Biochemist: The target is a bacterial DUF6985 domain-containing protein, possibly just one domain of it: MFGLFETEDFKHPTLGVFRWVRGCWRGEMALPNGSVVPLIIGGTRKGPDHAALRHAENFGPDLKSVEAQLMHELFEHYEPYAEAARQGEIEASGFPQVHNGSEALGMAEVEAVVVVELDRALATEVCYRVPWDEEHTLGARFRGRNWVELCGSTLVP

The starting design is a 65-residue minibinder: SEERERQVRAIYRRASRYAGILLGKDDREVRRNGRPEGLSAEESEALFEEAFRPAFERDMRELDA

Backbone model:
């Protein structure tokens, strides 16, 4: 079966090389902080979705345009965890102290960037790990420069 | 007013998330302690309400103070 069913790598001039793995085109994205994370793009075996590639190319400006909402949503996500810690329902020792959305975003770590179809339209999802919830990876979703939601789960396995 | 409605929705969302955190904690504990299926739907609903109501009412009192 080798060779006959292997999908050729896709090379993009600025986004780099993608492989067709588990139903998606998978490559890498360099973040402004110098770290490199998985970049997962929807499409078919014939290639990545052209619109998804354009969204990935615009990732930096698009994320910046929704940053204020992202900060707000991350802090709102944090607040109930902080309340649970204050009430003794979860461990308070070593619990992260976050005072605003800027700090919440500063503590969030990107695990992946995903550009796939959601509800019949393309969405970009930034997968965040946060120190106040080590059990879940959060999906911050937007469509171009329009905020969608912060979800407690992520789109792609 | 529209501002109050926004504030109440925010309080509702926070209380719901708080209740969800506590429910998730209890469900994981039950699974670790020999009930691999976790909490029943009835247990989940009861525990969610038990956590939700005090959190929601506390924040509502603070809003109306």
């Amino acid at each position: 079966m080798f060779g006959l069913f292997e999908t050729e790598d896709f090379k993009h001039p600025t986004l780099g090389v993608f492989r067709w793995v588990r139903g998606c085109w998978r490559g890498e994205m360099a973040l402004p902080n110098g770290s490199v994370v998985p970049l997962i793009i929807g499409g078919t075996r014939k290639g990545p979705d052209h619109a998804a590639l354009r969204h990935a190319e615009n990732f930096g400006p698009d994320l910046k345009s929704v940053e204020a909402q992202l900060m707000h949503e991350l802090f709102e996500h944090y607040e109930p965890y902080a309340e649970a810690a204050r009430q003794g329902e979860i461990e308070a020792s070593g619990f992260p102290q976050v005072h605003n959305g800027s700090e919440a975003l500063g503590m969030a770590e990107v695990e992946a960037v995903v550009v796939v179809e959601l509800d019949r339209a393309l969405a970009t999802e930034v997968c965040y790990r946060v120190p106040w919830d080590e059990e879940h990876t959060l999906g911050a979703r937007f469509r171009g420069r329009n905020w969608v939601e912060l979800c407690g789960s992520t789109l792609v396995p | 007013s529209e501002e109050r409605e926004r504030q109440v929705r925010a309080i509702y969302r926070r209380a719901s998330r708080y209740a969800g955190i506590l429910l998730g904690k209890d469900d994981r504990e039950v699974r670790r302690n020999g009930r691999p299926e976790g909490l029943s739907a009835e247990e989940s609903e009861a525990l969610f309400e038990e956590a939700f109501r005090p959190a929601f009412e506390r924040d509502m009192r603070e809003l109306d103070a």

Structural biologist: All structures and outcomes here are computed by a structural model, so the effects are likely but unverified by measurement.

Biochemist: What does Y12E/R17T/G20L do in the binder's first helix?

Structural biologist: The modelled interface deteriorates. In the starting design, binder Arg17 hydrogen-bonds to the backbone of target Glu76 and rests against His77 and Pro80, while binder Tyr12 and Gly20 make no lasting contact. The variant cannot be placed reliably, and with three mutations together, none can be singled out.

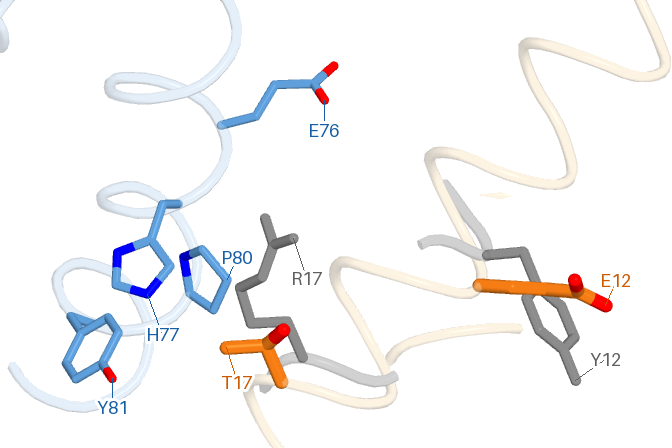
R17T and Y12E near target Glu76, His77, Pro80 and Tyr81, with old side chains gray, new ones orange and target residues blue. Throughout, dashed lines are the polar contacts of just the one model drawn; the discussion ignores those that don't recur across predictions.

Biochemist: And R58M, in the second helix?

Structural biologist: It is expected to hurt. Binder Arg58 forms a salt bridge with target Glu83. Methionine is long but uncharged, so the missing positive charge may explain why the binder's placement becomes uncertain.

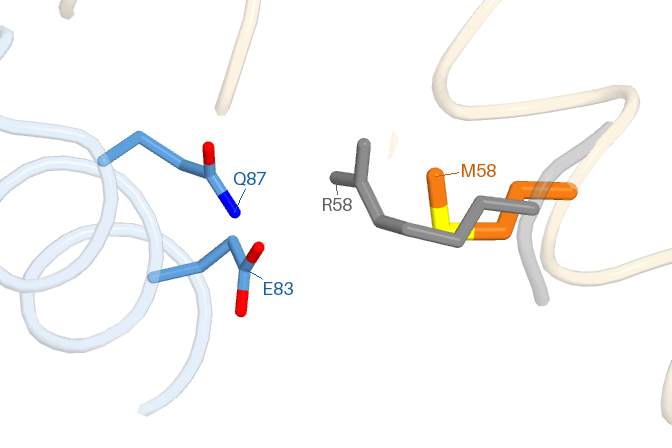
R58M beside target Glu83 and Gln87.

Biochemist: How does R13T/R58K compare?

Structural biologist: Predicted binding is essentially unchanged. Binder Arg13 pairs with target Glu73 and Glu76, and Arg58 with Glu83, whereas neither Thr13 nor Lys58 holds a steady contact. Those salt bridges seem dispensable here, although lysine does preserve the charge at 58. The starting design remains the incumbent.

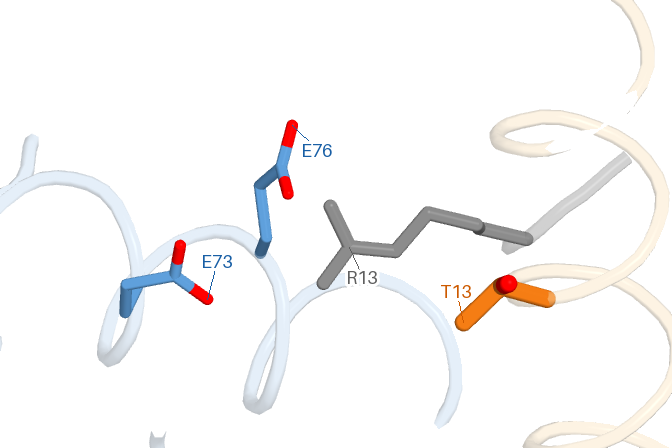
R13T with target Glu73 and Glu76.

Biochemist: What about L22D, back in the first helix?

Structural biologist: Predicted affinity falls sharply. Binder Leu22 lies against Glu89 in a target loop. Aspartate would replace that nonpolar contact with a negative charge beside another, a plausible reason why no dependable pose emerges.

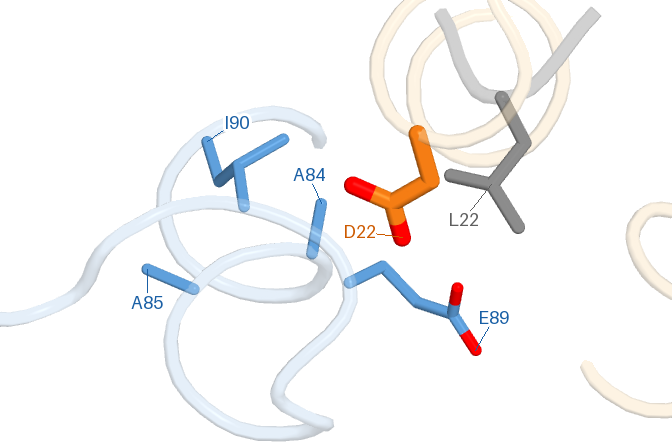
L22D laid onto the earlier design's pose, near target Ala84, Ala85, Glu89 and Ile90.

Biochemist: How does R14M/Y18W/I21Y fare?

Structural biologist: It comes out far behind in the prediction. Binder Tyr18 covers target Glu83 and Ala84, Ile21 sits on Pro80 and Tyr81, and Arg14 only grazes Glu79 and Pro80. Larger rings at 18 and 21 may crowd this patch, but the variant's position is too uncertain to tell.

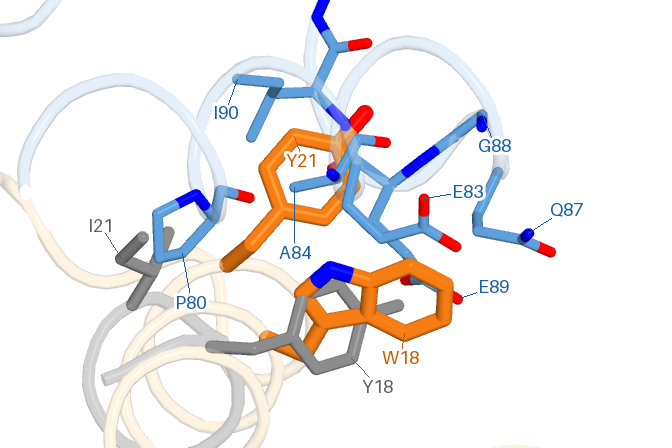
Y18W and I21Y laid onto the earlier design's pose, with target Pro80, Glu83, Ala84 and Gln87 through Glu91.

Biochemist: What happens with R14K/R17Q/K25E?

Structural biologist: Predicted binding is reduced, and there is no trustworthy pose. Besides altering binder Arg14 and Arg17, this reverses the charge of Lys25, which lies against target Glu89 and forms a salt bridge with it. Repulsion there could contribute, though the mutations are not separated.

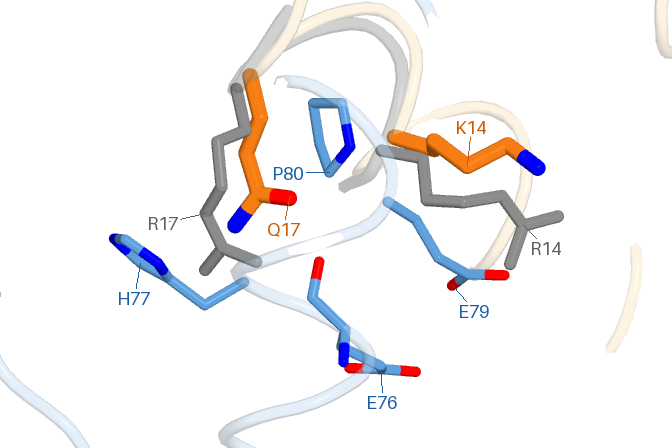
R17Q and R14K near target Glu76, His77, Glu79 and Pro80.

Biochemist: And R17E/L22A?

Structural biologist: The modelled interface deteriorates badly, leaving the docking unresolved. Glutamate at binder position 17 would bring a negative charge near target Glu76, and alanine at 22 offers Glu89 much less surface than leucine does. Either could be costly.

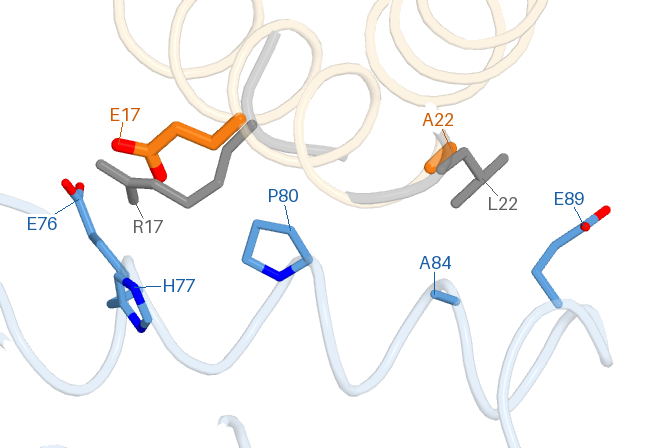
R17E and L22A laid onto the earlier design's pose, with target Glu76, His77, Pro80, Ala84 and Glu89.

Biochemist: What does D59Y do in the second helix?

Structural biologist: The modelled interface improves, and this variant becomes the incumbent. Binder Asp59 has no stable contact, whereas Tyr59 leans on target Glu83 and hydrogen-bonds to it. Trading a carboxylate for a hydrogen-bond donor probably suits such an acidic surface.

The pose also shifts. Binder Arg14 gains salt bridges to target Glu79 and Glu83, and binder Asp26 meets target His136. Meanwhile, the binder's Arg17 loses its backbone hydrogen bond and its Lys25 comes off Glu89.

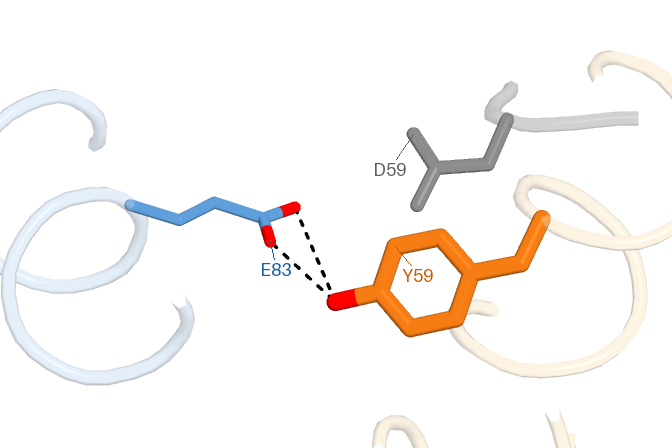
D59Y beside target Glu83.

Biochemist: With Tyr59 carried forward, what about Y18I?

Structural biologist: It is expected to hurt a great deal. Binder Tyr18 now spans target Pro80, Glu83 and Ala84. Isoleucine is shorter and branches close to the backbone, so it may cover that surface poorly; the model finds no convincing placement.

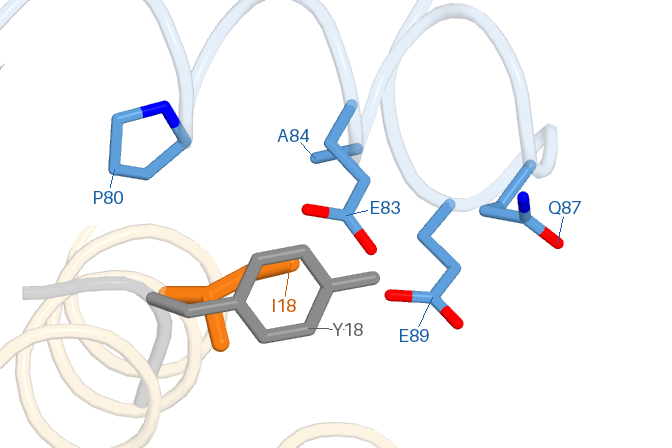
Y18I with target Pro80, Glu83, Ala84, Gln87 and Glu89.

Biochemist: How about R14M/Y18R/R58S?

Structural biologist: Predicted affinity drops steeply, with no reliable pose. The binder gives up the Arg14 salt bridges to target Glu79 and Glu83, the Arg58 bridge to Glu83, and the Tyr18 ring. Adding a positive charge at 18 apparently cannot make up for these combined changes.

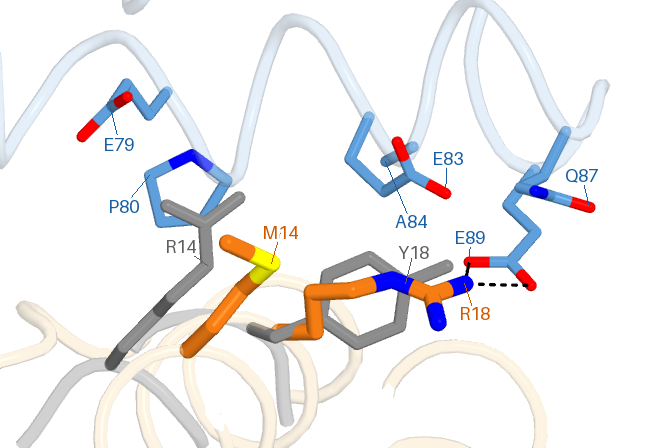
Y18R and R14M near target Glu79, Pro80, Glu83, Ala84, Gln87 and Glu89.

Biochemist: And Y18R/I21R/K25S?

Structural biologist: This variant lands far behind in the prediction, its orientation undetermined. Binder Lys25 only brushes target His136 in the incumbent, but Tyr18 and Ile21 together cover Pro80, Tyr81 and Ala84. My inference is that charged arginines suit this largely nonpolar patch poorly, despite the glutamates around it.

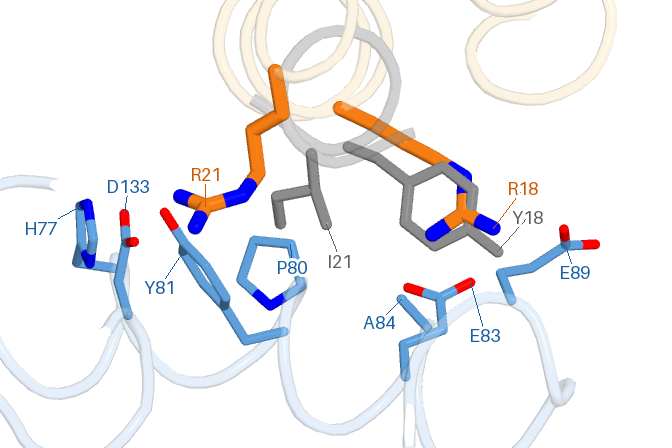
Y18R and I21R laid onto the earlier design's pose, with target His77, Pro80, Tyr81, Glu83, Ala84, Glu89 and Asp133.

Biochemist: What is the result of R13H/R17Y/Y18E?

Structural biologist: Predicted binding is greatly reduced, and the model cannot settle on a pose. The mutations remove binder Arg13, which pairs with target Glu76, and put a bulky ring where Arg17 meets His77 and Pro80. They also replace Tyr18 with an acid that would face target Glu83, a likely liability.

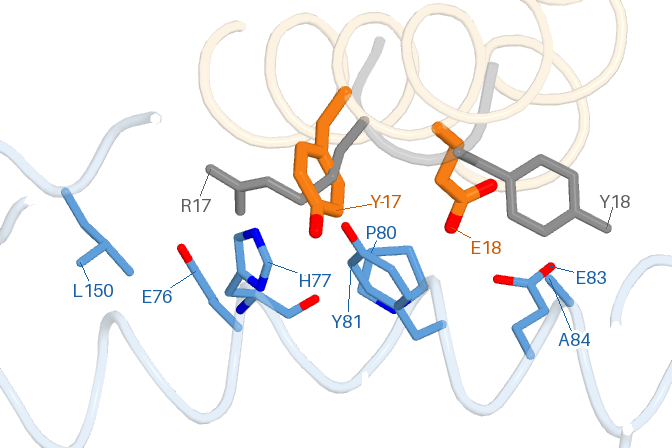
R17Y and Y18E laid onto the earlier design's pose, near target Glu76, His77, Pro80, Tyr81, Glu83, Ala84 and Leu150.

Biochemist: Further along the first helix, what does L22R/G24H/R28E give?

Structural biologist: The modelled interface deteriorates markedly, despite some new contacts. Binder Arg22 keeps leucine's contact with target Glu89 and adds a salt bridge, and His24 reaches Glu135, where Gly24 only skims His136. However, binder Arg28 loses its packing and backbone hydrogen bond with target Thr154, and its replacement, Glu28, sits near the like-charged Glu135.

As the pose shifts, binder Tyr18 leaves target Pro80 and hydrogen-bonds to Gln87, and binder Asp26 leaves His136. Repulsion and lost packing may outweigh the gains.

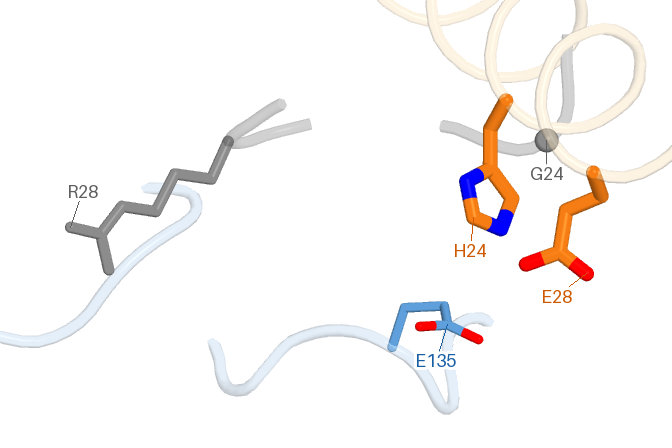
R28E and G24H near target Glu135, with the old binder laid onto the new pose.

Biochemist: What about R28Q alone?

Structural biologist: Predicted affinity holds about level, so the incumbent stays. Binder Gln28 rests on target Cys151 and Ser153 instead of Thr154. It loses arginine's hydrogen bond but also avoids its proximity to the positive target Arg141, and those effects may cancel.

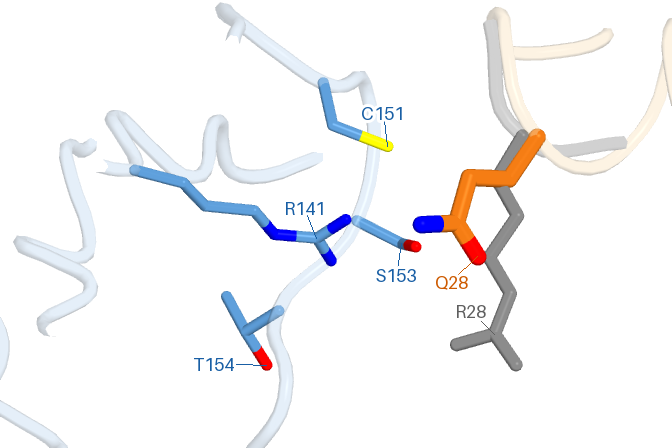
R28Q with target Arg141, Cys151, Ser153 and Thr154.

Biochemist: How does R14K/Y18L do?

Structural biologist: It comes out behind in the prediction. Binder Leu18 touches the same target residues as tyrosine: Pro80, Glu83 and Ala84. Lys14 lies against Glu79 and Pro80 but forms a salt bridge only with Glu79, where arginine also reaches Glu83. A shift in pose returns binder Lys25 to Glu89 and takes Asp26 off His136. The lost bridge or the smaller side chain at 18 could be responsible.

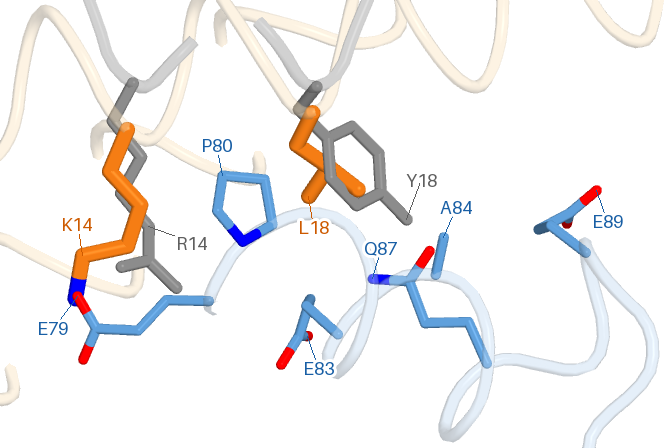
Y18L and R14K near target Glu79, Pro80, Glu83, Ala84, Gln87 and Glu89.

Biochemist: And V8R/R17T, both in the first helix?

Structural biologist: Predicted affinity rises substantially, making this the incumbent. Neither valine nor arginine at binder position 8 makes a steady contact. Thr17 nestles against target Pro80 and Tyr81, where Arg17 lies on His77 and Pro80. The binder shifts, so that its Arg14 picks up Pro80 and its Lys25 regains packing and a salt bridge with Glu89, while its Asp26 leaves His136.

A compact residue at 17 may let the helix seat better, although Arg8 could help through overall charge. R17T also appears in the first variant, which falls behind, so its effect may depend on the accompanying mutations or on Tyr59.

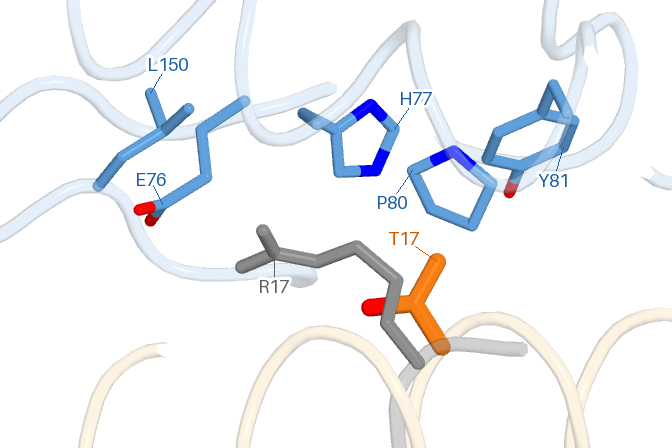
R17T with target Glu76, His77, Pro80, Tyr81 and Leu150.

Biochemist: On that background, what does R58K do?

Structural biologist: Predicted binding is about the same, and the mutation is not kept. Binder Lys58 makes the salt bridge to target Glu83 just as arginine does, suggesting that either positive side chain serves.

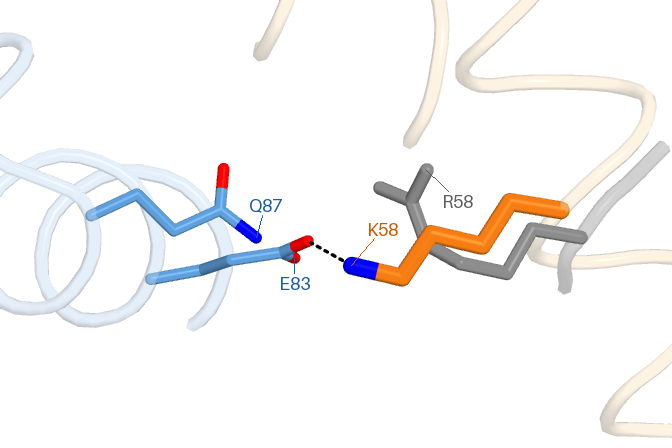
R58K beside target Glu83 and Gln87.

Biochemist: And the same substitution in the first helix, R14K?

Structural biologist: That is expected to hurt severely. Binder Lys14 retains the packing on target Glu79 and Pro80 and the salt bridge to Glu79, but loses the one to Glu83. Arginine's broad guanidinium group can engage both carboxylates, which seems to matter more than its closeness to the positive target Arg86.

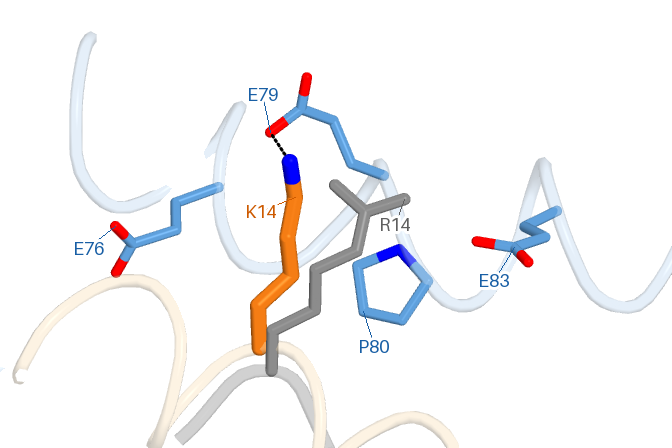
R14K with target Glu76, Glu79, Pro80 and Glu83.

Biochemist: What does T17V/P54K/R58K do?

Structural biologist: Predicted binding is improved, and all three mutations are kept. Binder Val17 sits on target Pro80 and Tyr81 as threonine does, Lys58 maintains the bridge to Glu83, and position 54 makes no steady contact before or after, so the contacts alone do not explain the gain.

Valine swaps a hydroxyl for a methyl, which may suit those rings, and removing proline may steady the second helix. R58K alone makes little difference, but the other two cannot be disentangled.

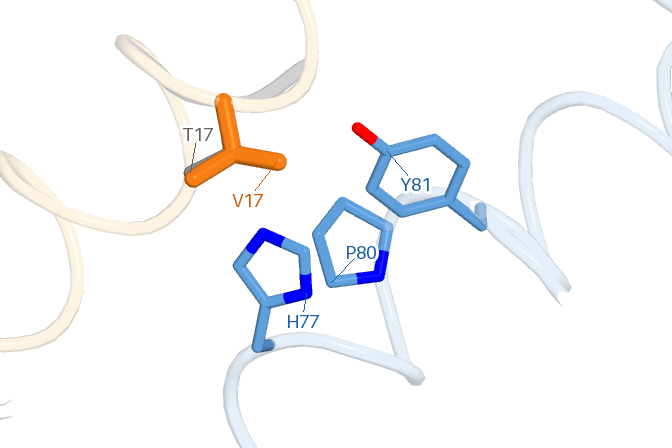
T17V near target His77, Pro80 and Tyr81.

Biochemist: Which design is best overall?

Structural biologist: That last variant, which carries V8R/R17V/P54K/R58K/D59Y relative to the start. It comes out far ahead of the starting design in the prediction, with a confidently modelled interface. Its sequence is: SEERERQRRAIYRRASVYAGILLGKDDREVRRNGRPEGLSAEESEALFEEAFRKAFEKYMRELDA

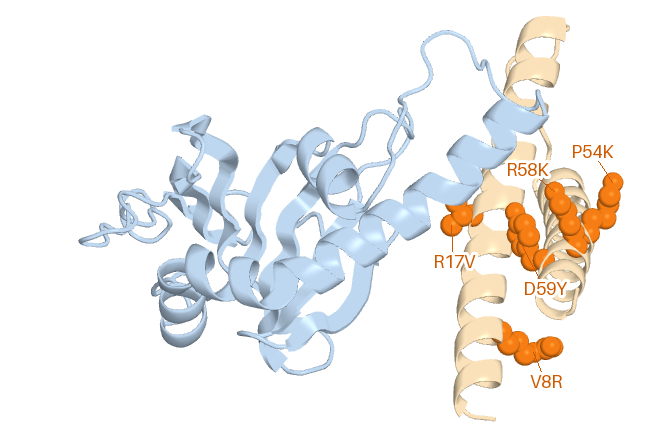
The whole final complex, with the target pale blue, the binder pale orange and side chains that differ from the start as orange spheres.

Biochemist: So what does this target want from a binder?

Structural biologist: The predictions favor nonpolar packing on target Pro80, Tyr81 and Ala84, with positive charges meeting the surrounding glutamates. On the binder, that means compact valine or threonine at 17, tyrosine at 18 and isoleucine at 21, with leucine at 22 against target Glu89.

Target Glu83 is a hub, engaged by binder Arg14, which also reaches Glu79, by the hydrogen-bonding Tyr59, and by lysine or arginine at 58. Binder Lys25 pairs with target Glu89. At the edges, binder Arg13 pairs with Glu76 and Arg28 with Glu135, though both appear more replaceable.

The predictions argue against lysine at 14, isoleucine at 18, aspartate at 22 and methionine at 58. Less certainly, since the evidence comes from combined mutations, they disfavor acids facing the target's glutamates and bulky or charged replacements at 18 and 21.